# Fitting a nanobody to Arabidopsis THO6

The starting design is a nanobody with no reliably predicted position on its target, THO complex subunit 6 (THO6) from Arabidopsis thaliana. All structures and outcomes here are computed, and no binding has been measured.

Target sequence: MYGDATNWNEDEYRESILKEREIETRTVFRTAWAPPARISNPDAFVVASSDGTLAFHSLNSLVSQSASFGYSKGQDVMVAEPERVVRAHEGPAYDVKFYGEDEDALLLSCGDDGRVRGWKWREFAESDVSLHLKENHLKPLLELINPQHKGPWGALSPMPEINAMSVDPQSGSVFTAAGDSCAYCWDVESGKIKMTFKGHSDYLHTVVSRSSASQILTGSEDGTARIWDCKTGKCVKVIGSQDKKSRLRVSSMALDGSESWLVCGQGKNLALWNLPASECVQTIPIPAHVQDVMFDEKQILTVGAEPLLRRFDLNGALLSQIHCAPCSVFSISLHPAGVVAVGGYGGIVDVISQFGSHLCTFRSSSL

Starting nanobody: DVQLVESGGGLVQAGGSLRLSCAASGFTFSRYAMYWGRQAPGKGREWVSGISYSGSSTYYASSVKGRFTISRDNAKNTLYLQMNNLKPEDTALYYCARWLSGTEPFDYWGQGTQVTVSS

Modelled complex:
């Protein structure tokens, strides 16, 4: 879990660029494309940032802003005005997901404050108001709050952060990966926890639902991934080693469309698993720590602590490598049309066409 | 190996102030919530204050709220407790502890530093 970009150099102020400096010290933790089959424009996407905001952007608007942007210095990155901004969390926003596919889909976010918040996407995206929200008028429809735990000496645990979410479209359940080393299954309508997945010995980085098997998979700082039966809450398999010497966090995981192939980002490696065979079939070394992975059909996309988007086949062959503007990249989002958004350090988002060309590069303005 | 070393205790008059420090090593300090606890002579352990891994949330026992301030410096791997307006009932061995994970509390604590408040 990364989330403390606010330690930067507050003692070096220049009155003429103070606001620009604040924008440049943010981190984008997640981007997500809005549902393309709805009334939303398929070019809409959301950016979740270390300042706790969610920002809605339109690719058409970004391209227009980019075309009129006057580059005066070689290092300048356009600061783009979002279509909508809300303050979703106290502290960083770590993940966003869409719940549902119709025009009534919910935009869900989670963050350091231990909460999931949700908005009706149509209301979030449909706005006649200006680009700036004066008092954050849009209230969340939904709020899920992590449990605090009792400890000895009369202590209560800190509020556990929520690092990642997964939505199971078949069951309609939302799963969270939390800083208390547990994952939770939530009933969105009641706001209550339906199931607790307890067994990891350190906080969770990632959670992925496997609908076809009624399972979820979790990845942890403890160096393991675990597969859980959603009906019983029991761990059915542990992947990886808890030995201190060889323990590397499992930072990201993804399933392919068949839910038979799993890719895990662990340290400086991608581990590819065939789940029916319970076999690791490939390990792909990566020069930098892996921070996000996903499947594009049978190809693997990955980003990490370097300014590169890499694509591999299932045999581990590098198919492409694209330079990204963020020097450290935390998020990959793939649109069905093949357009990719990546986001990371410096508050920077890159939007890359299906052919590998950069459509725009920008920093989202802050509230 | 995990180590927590407390310092800054001593003898102080009622109404006085002390600042305790806890130096942490052997683990990634910035990823764990940290707590102060204390044990008065002849009594059981009690919690005093806690702080989230980032420092964004702080927690206090009712007996010290408003008088004690917990803080952390993740760059220096150090936890602090500023104790103001000390009372004789604050006399205790003070120790810092790491909250391991959400449901599994304190797995390591230091030897402690003695605070003695004279009336």
């Amino acid at each position: 879990m990364y989330g403390d970009a606010t330690n930067w150099n507050e003692d070096e102020y220049r009155e003429s660029i103070l606001k620009e400096r604040e924008i440049e010290t943010r981190t984008v933790f997640r981007t997500a494309w809005a549902p393309p089959a709805r009334i939303s424009n398929p070019d809409a996407f959301v950016v979740a940032s270390s300042d706790g905001t969610l920002a809605f952007h339109s690719l058409n608007s970004l391209v227009s802003q980019s075309a009129s942007f006057g580059y005066s210095k070689g290092q300048d990155v356009m600061v783009a005005e979002p279509e909508r901004v809300v303050r979703a969390h106290e502290g960083p926003a770590y993940d966003v997901k869409f719940y549902g596919e119709d025009e009534d889909a919910l935009l869900l976010s989670c963050g350091d404050d231990g909460r999931v918040r949700g908005w009706k996407w149509r209301e979030f995206a449909e706005s006649d108001v200006s680009l700036h929200l004066k008092e954050n008028h849009l209230k969340p429809l939904l709020e899920l709050i992590n449990p605090q735990h009792k400890g000895p000496w009369g202590a209560l645990s800190p509020m556990p952060e929520i690092n990642a979410m997964s939505v199971d479209p078949q069951s309609g359940s939302v799963f969270t990966a939390a800083g208390d080393s547990c994952a939770y299954c939530w009933d969105v309508e009641s706001g209550k926890i339906k199931m607790t997945f307890k067994g990891h010995s350190d906080y969770l980085h990632t959670v992925v639902s496997r609908s076809s098997a009624s399972q979820i998979l979790t990845g942890s700082e403890d160096g393991t991934a675990r597969i859980w039966d959603c009906k019983t809450g029991k761990c059915v398999k542990v992947i990886g080693s808890q030995d201190k010497k060889s323990r590397l966090r499992v930072s990201s995981m993804a399933l392919d469309g068949s839910e038979s192939w799993l890719v895990c980002g662990q340290g400086k490696n991608l581990a590819l698993w065939n789940l029916p065979a319970s076999e690791c079939v490939q390990t792909i070394p990566i020069p930098a720590h892996v921070q996000d992975v996903m499947f594009d059909e049978k190809q693997i996309l990955t980003v990490g602590a370097e300014p590169l988007l890499r694509r591999f086949d299932l045999n581990g062959a590098l198919l492409s490598q694209i330079h990204c503007a963020p020097c450290s990249v935390f998020s990959i989002s793939l649109h069905p049309a093949g357009v990719v958004a990546v986001g990371g350090y410096g508050g920077i988002v890159d939007v890359i066409s299906q052919f590998g060309s950069h459509l725009c590069t920008f920093r989202s303005s802050s509230l | 190996d995990v180590q927590l070393v407390e310092s800054g205790g001593g003898l102080v008059q009622a109404g006085g102030s002390l600042r305790l420090s806890c130096a942490a090593s052997g683990f990634t300090f910035s990823r764990y919530a940290m707590y102060w606890g204390r044990q008065a002579p002849g009594k059981g352990r009690e919690w005093v204050s806690g702080i989230s891994y980032s420092g964004s949330s702080t927690y206090y026992a009712s007996s010290v709220k408003g008088r004690f301030t917990i803080s952390r410096d993740n760059a220096k791997n150090t936890l602090y407790l500023q104790m103001n307006n000390l009372k004789p009932e604050d006399t205790a061995l003070y120790y810092c502890a790491r909250w391991l994970s959400g449901t599994e509390p304190f797995d390591y604590w230091g030897q402690g530093t003695q605070v003695t408040v004279s009336s």

Numbering runs sequentially along each chain, without an antibody scheme. Every replacement is in the nanobody and is made on the working design, the best one so far.

## CDR3 and the target loops

The first candidate, Thr103Arg/Glu104Tyr/Pro105Glu, ranks about level with the start and is set aside. The nanobody still lacks a dependable pose, leaving no contacts to interpret.

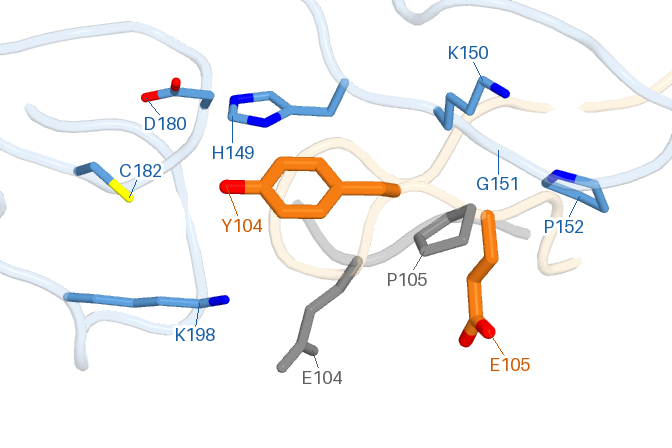
Glu104Tyr/Pro105Glu with target His149, Pro152 and Asp180, showing old side chains in gray, new ones in orange and target residues in blue. Dashes in these pictures mark polar contacts in a single prediction; only those that persist from model to model count as bonds in the text.

Ser57Arg/Leu100Lys/Thr103Asp/Glu104Tyr/Pro105Glu ranks better and becomes the working design. A pose now emerges: Arg57 in CDR2 lies against target Asp113, while Tyr104 and Glu105 in CDR3 rest on target His149 and Pro152, respectively. Lys100 and Asp103 make no consistent contact. Tyr104 and Glu105 were also in the first candidate, so they do not guarantee a pose, and no single replacement can take the credit.

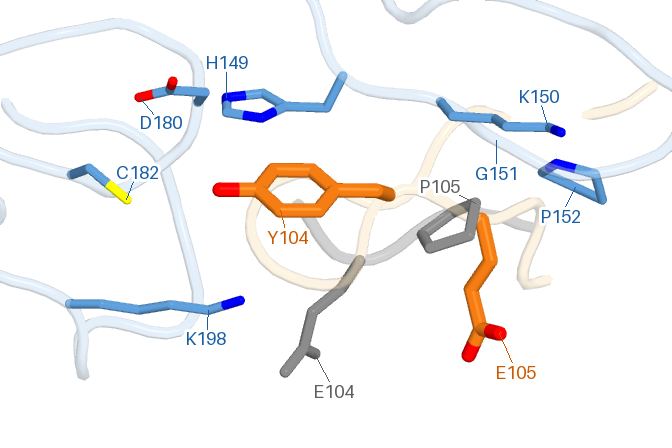
Glu104Tyr/Pro105Glu with target His149, Pro152, Asp180 and Lys198.

Ser62Asp/Lys100Ser/Ser101Lys is predicted to improve binding and is carried forward. Binder positions 62 and 100 have no lasting contact before or after. Ser101 touched target Asp180 and hydrogen-bonded to target Ser181 and the Gly179 backbone; the longer, positive lysine instead forms a salt bridge with target Asp202. That pairing may help, although binder Tyr53 loses its hydrogen bonds to target Tyr94 and Asp112, and Arg57 leaves target Asp113.

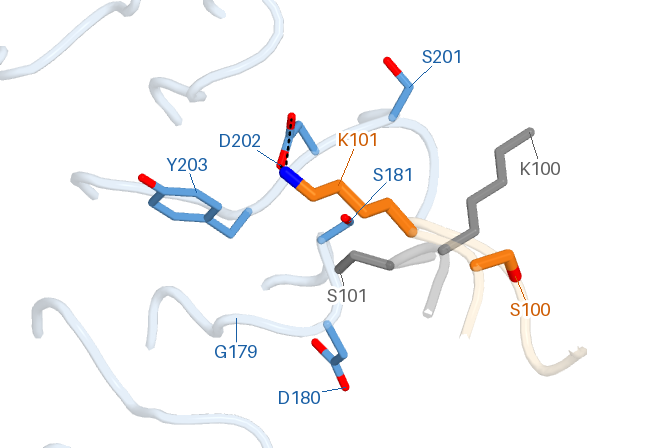
Lys100Ser/Ser101Lys with target Gly179, Asp180, Ser181 and Asp202.

## Around target Pro158 and Asp202

With Ala33His in CDR1, predicted affinity falls, so alanine stays. Both side chains sit against target Pro158, and the contacts do not explain the decline.

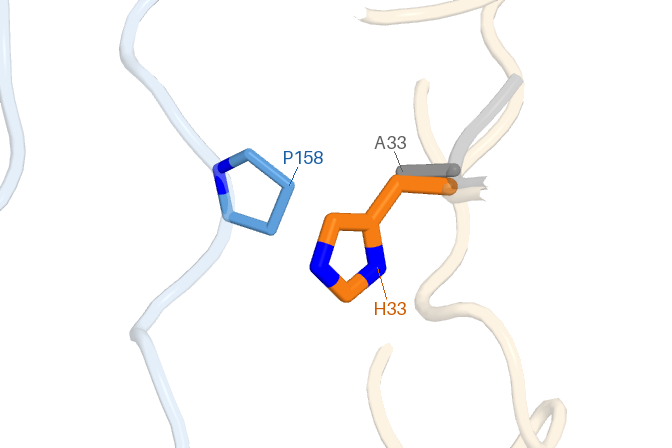
Ala33His with target Pro158.

Ala33His/Ser100His ranks worse and is dropped. His33 again meets target Pro158, while His100 grazes target Ser201, where serine had no partner. Binder Tyr53 and Arg57 recover their earlier contacts, but Lys101 loses its salt bridge to target Asp202, possibly an unfavorable exchange.

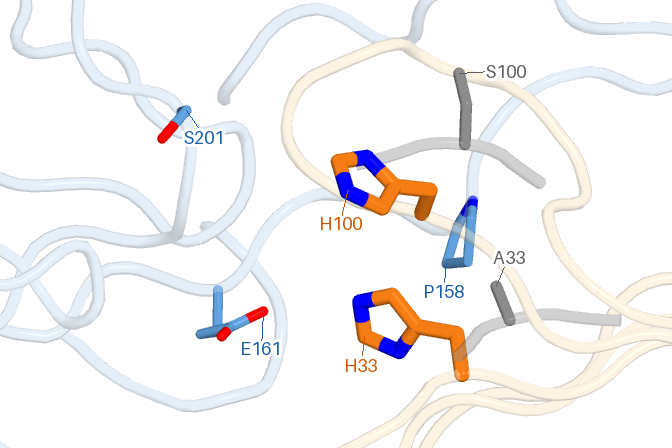
Ala33His/Ser100His with target Pro158, Glu161 and Ser201.

For Ala33Tyr the predicted effect is neutral, and the working design stands. Tyrosine keeps the contact with target Pro158, which binder Trp99 loses, while binder Arg31 and Arg57 pick up target Tyr203 and Asp113. Since a larger ring is tolerated, size alone is unlikely to explain the histidine results.

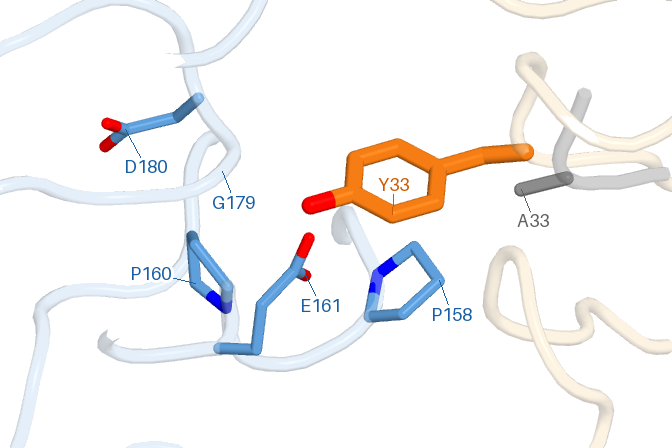
Ala33Tyr with target Pro158, Pro160 and Glu161.

Ser54Lys/Ser100Lys/Lys101Tyr is predicted to destabilize the complex and is discarded. Neither new lysine finds a regular partner, whereas Ser54 had brushed target Asp112. Tyr101 leans on target Asp180 and gives up the Asp202 salt bridge. Losing a positive charge among these acidic residues is a plausible cost, even though binder Arg31 gains contact with target Glu221.

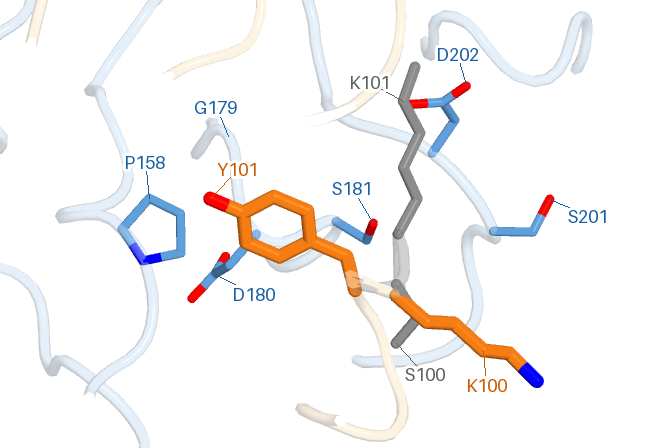
Ser100Lys/Lys101Tyr with target Asp180, Ser201 and Asp202.

Ala33His/Ser100Gly has a negative predicted effect and is not kept. Position 33 stays against target Pro158, glycine is as unengaged as serine, and binder Tyr53 regains a hydrogen bond to target Asp112. These contacts offer no explanation, but His33 is common to three declines on this working design.

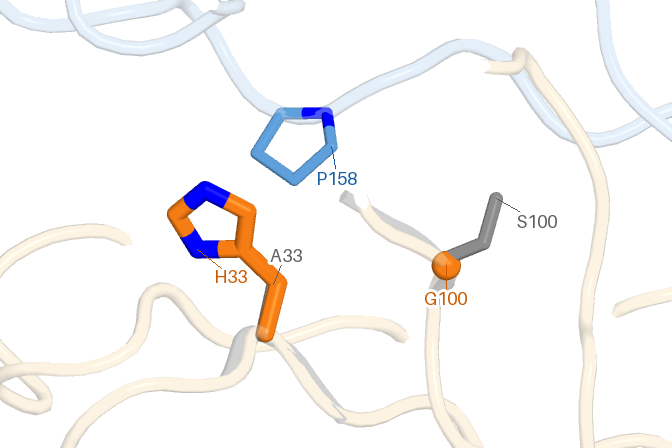
Ala33His/Ser100Gly with target Pro158, the old binder superimposed on the new pose.

## The acidic residues facing the CDRs

Predicted affinity rises with Ser54Arg/Lys101Arg/Glu105Thr, which becomes the working design. Where serine only skimmed target Asp112, Arg54 forms a salt bridge and also lies against target Pro92. Arg101 swaps target Asp202 for a salt bridge with Glu161, a hydrogen bond to the Gly179 backbone and contact with Tyr203. Thr105 retains target Pro152, which binder Trp99 releases, and Tyr104 gains a hydrogen bond to the target Asp180 backbone. Arginine's broad, charged tip can engage several partners at once, which probably suits these sites, though the three replacements are not tested separately.

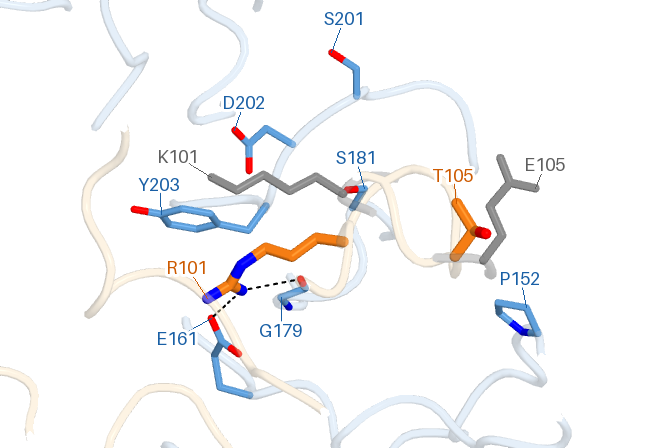
Lys101Arg/Glu105Thr with target Pro152, Glu161, Gly179, Asp202 and Tyr203.

Tyr53Lys/Arg57Asn is predicted to impair binding and is set aside. Lys53 turns tyrosine's hydrogen bond with target Asp112 into a salt bridge. The shorter, neutral Asn57, however, loses arginine's salt bridge and backbone hydrogen bond to target Asp112, along with its contact with Asp113. Among other shifts, binder Arg31 parts from target Glu221 and binder Ala97 from target Trp153. The gains apparently cannot cover these losses.

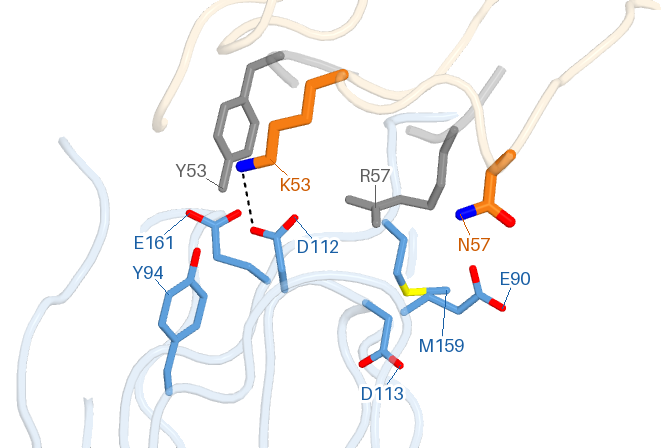
Tyr53Lys/Arg57Asn with target Tyr94, Asp112 and Asp113.

Arg31Lys leaves predicted affinity essentially unchanged and is not adopted. Lysine preserves the salt bridge to target Glu221, touches target Met1 and hydrogen-bonds to target Asn7. Other contacts appear near the target's N-terminus, but binder Arg54 loses its salt bridge to target Asp112, perhaps cancelling any benefit.

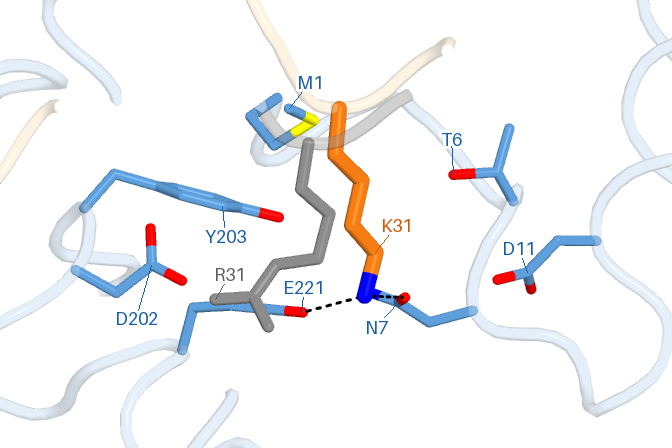
Arg31Lys with target Met1, Asn7 and Glu221.

Ser52Lys ranks about the same, so serine remains. Serine had no regular partner, whereas lysine reaches target Pro158, forms a salt bridge with Glu161 and hydrogen-bonds to the Asp112 and Met159 backbones. Meanwhile binder Arg57 loses its bonds to target Asp112, and Ala33 leaves target Pro158. The lysine seems to redistribute interactions without a net gain.

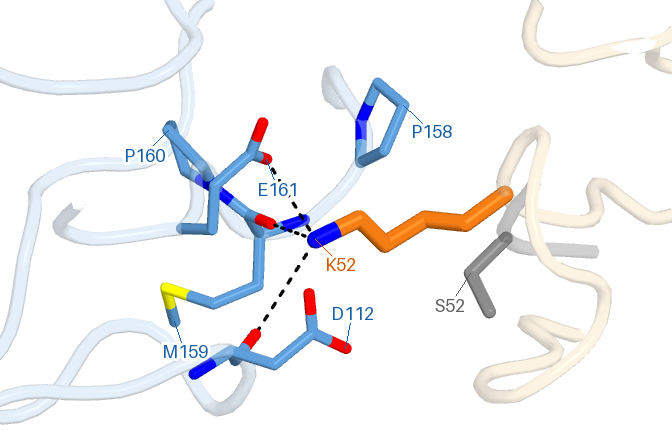
Ser52Lys with target Asp112, Pro158, Met159 and Glu161.

Arg31Lys/Ala33His has a slightly positive predicted effect and is carried forward. Lys31 keeps the salt bridge to target Glu221, His33 keeps target Pro158, and the backbone of binder Arg101 gains a hydrogen bond to target Ser181. Lys31 alone was neutral and His33 was unfavorable earlier, so histidine's effect appears to depend on the surrounding sequence.

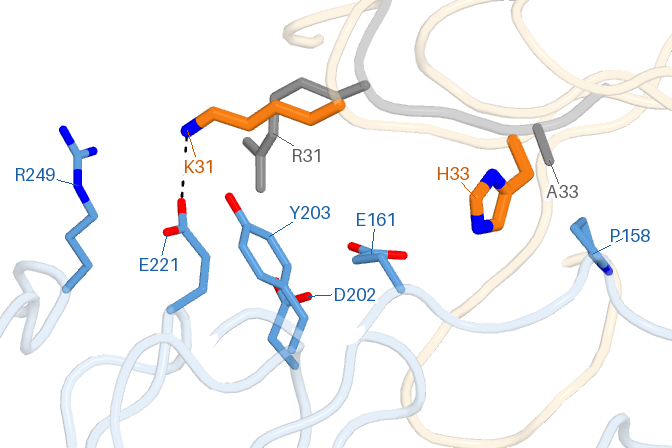
Arg31Lys/Ala33His with target Pro158, Tyr203 and Glu221.

With Ser30Asp/Ser52Lys/Arg57His, the ranking hardly moves and the working design is retained. Position 30 remains unengaged. Lys52 repeats its earlier contacts and adds a salt bridge to target Asp112. His57 stays against target Asp113 but exchanges arginine's salt bridge, now with target Glu90, for hydrogen bonds to that residue's backbone and to Asp112. These changes may balance out.

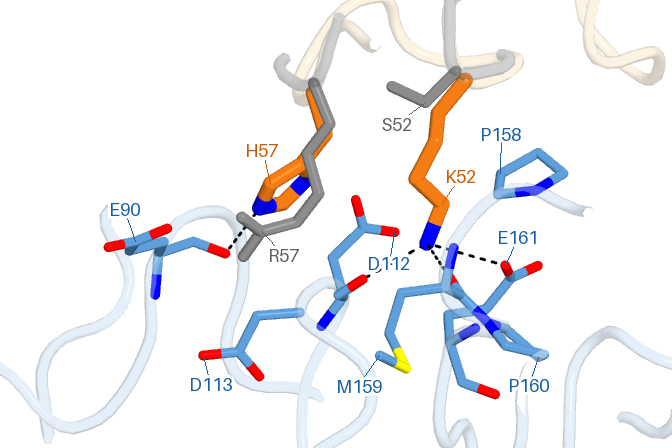
Ser52Lys/Arg57His with target Glu90, Asp112, Asp113 and Glu161.

## The target loop from Trp153 to Pro158

Tyr35Arg ranks far worse and is rejected. Arginine keeps tyrosine's hydrogen bond to the target Leu156 backbone and its contact with Pro158, but loses Ala155. Binder Trp47 also loses its hydrogen bonds to the target Trp153 and Gly154 backbones, and new CDR2 contacts do not compensate. Replacing an aromatic ring with a flexible, charged side chain probably unsettles the fit of this largely nonpolar loop against the framework.

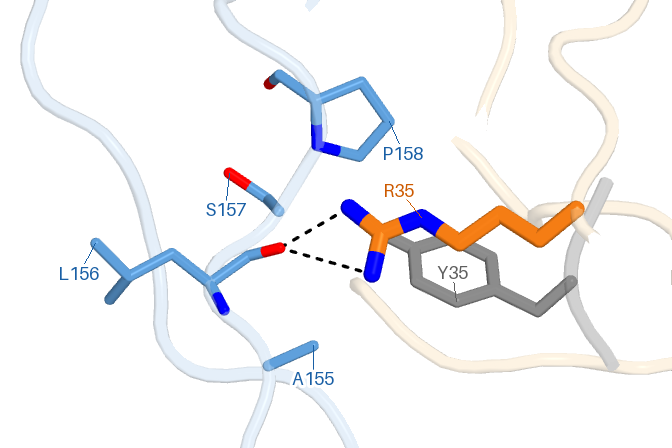
Tyr35Arg with target Ala155, Leu156, Ser157 and Pro158.

## The whole interface

The best design is the Arg31Lys/Ala33His candidate, which also carries Ser54Arg/Ser57Arg/Ser62Asp/Leu100Ser/Ser101Arg/Thr103Asp/Glu104Tyr/Pro105Thr relative to the start. It ranks far better than the starting nanobody, with moderate confidence in the predicted interface.

Final nanobody: DVQLVESGGGLVQAGGSLRLSCAASGFTFSKYHMYWGRQAPGKGREWVSGISYRGSRTYYADSVKGRFTISRDNAKNTLYLQMNNLKPEDTALYYCARWSRGDYTFDYWGQGTQVTVSS

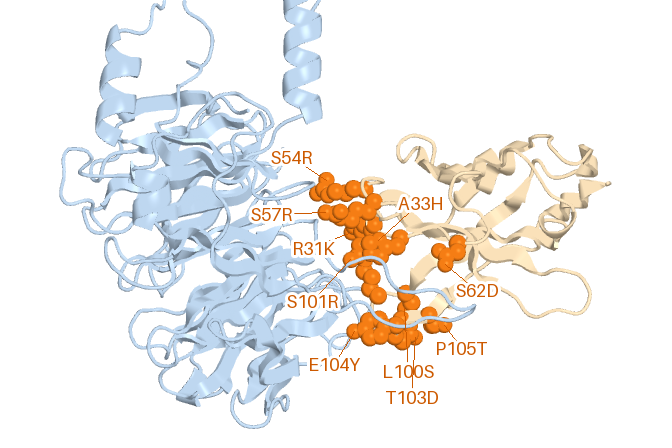
The final complex, with the target pale blue, the binder pale orange and side chains that differ from the start as orange spheres.

The predictions favor an aromatic surface around the target loop from Gly151 to Pro158. Binder Trp47, Tyr95, Phe106 and Trp109 surround target Trp153 together with Arg45 and Ala97, while Tyr35, Tyr59 and Trp99 meet other parts of the loop. Of these, only Tyr35 is tested by replacement.

Around that core, they favor positive side chains that reach acidic partners: lysine or arginine at binder position 31 for target Glu221, and arginines at 54, 57 and 101 for target Asp112, Glu90 and Glu161, respectively. Binder Tyr53 and Tyr104 add packing and hydrogen bonds. The support for those three arginines comes from combined replacements, and any benefit of His33 is small and conditional.

The predictions argue most strongly against arginine at 35, and also against the combinations that put tyrosine at 101 or asparagine at 57. Extra contacts, such as those of Lys52, need not raise predicted affinity.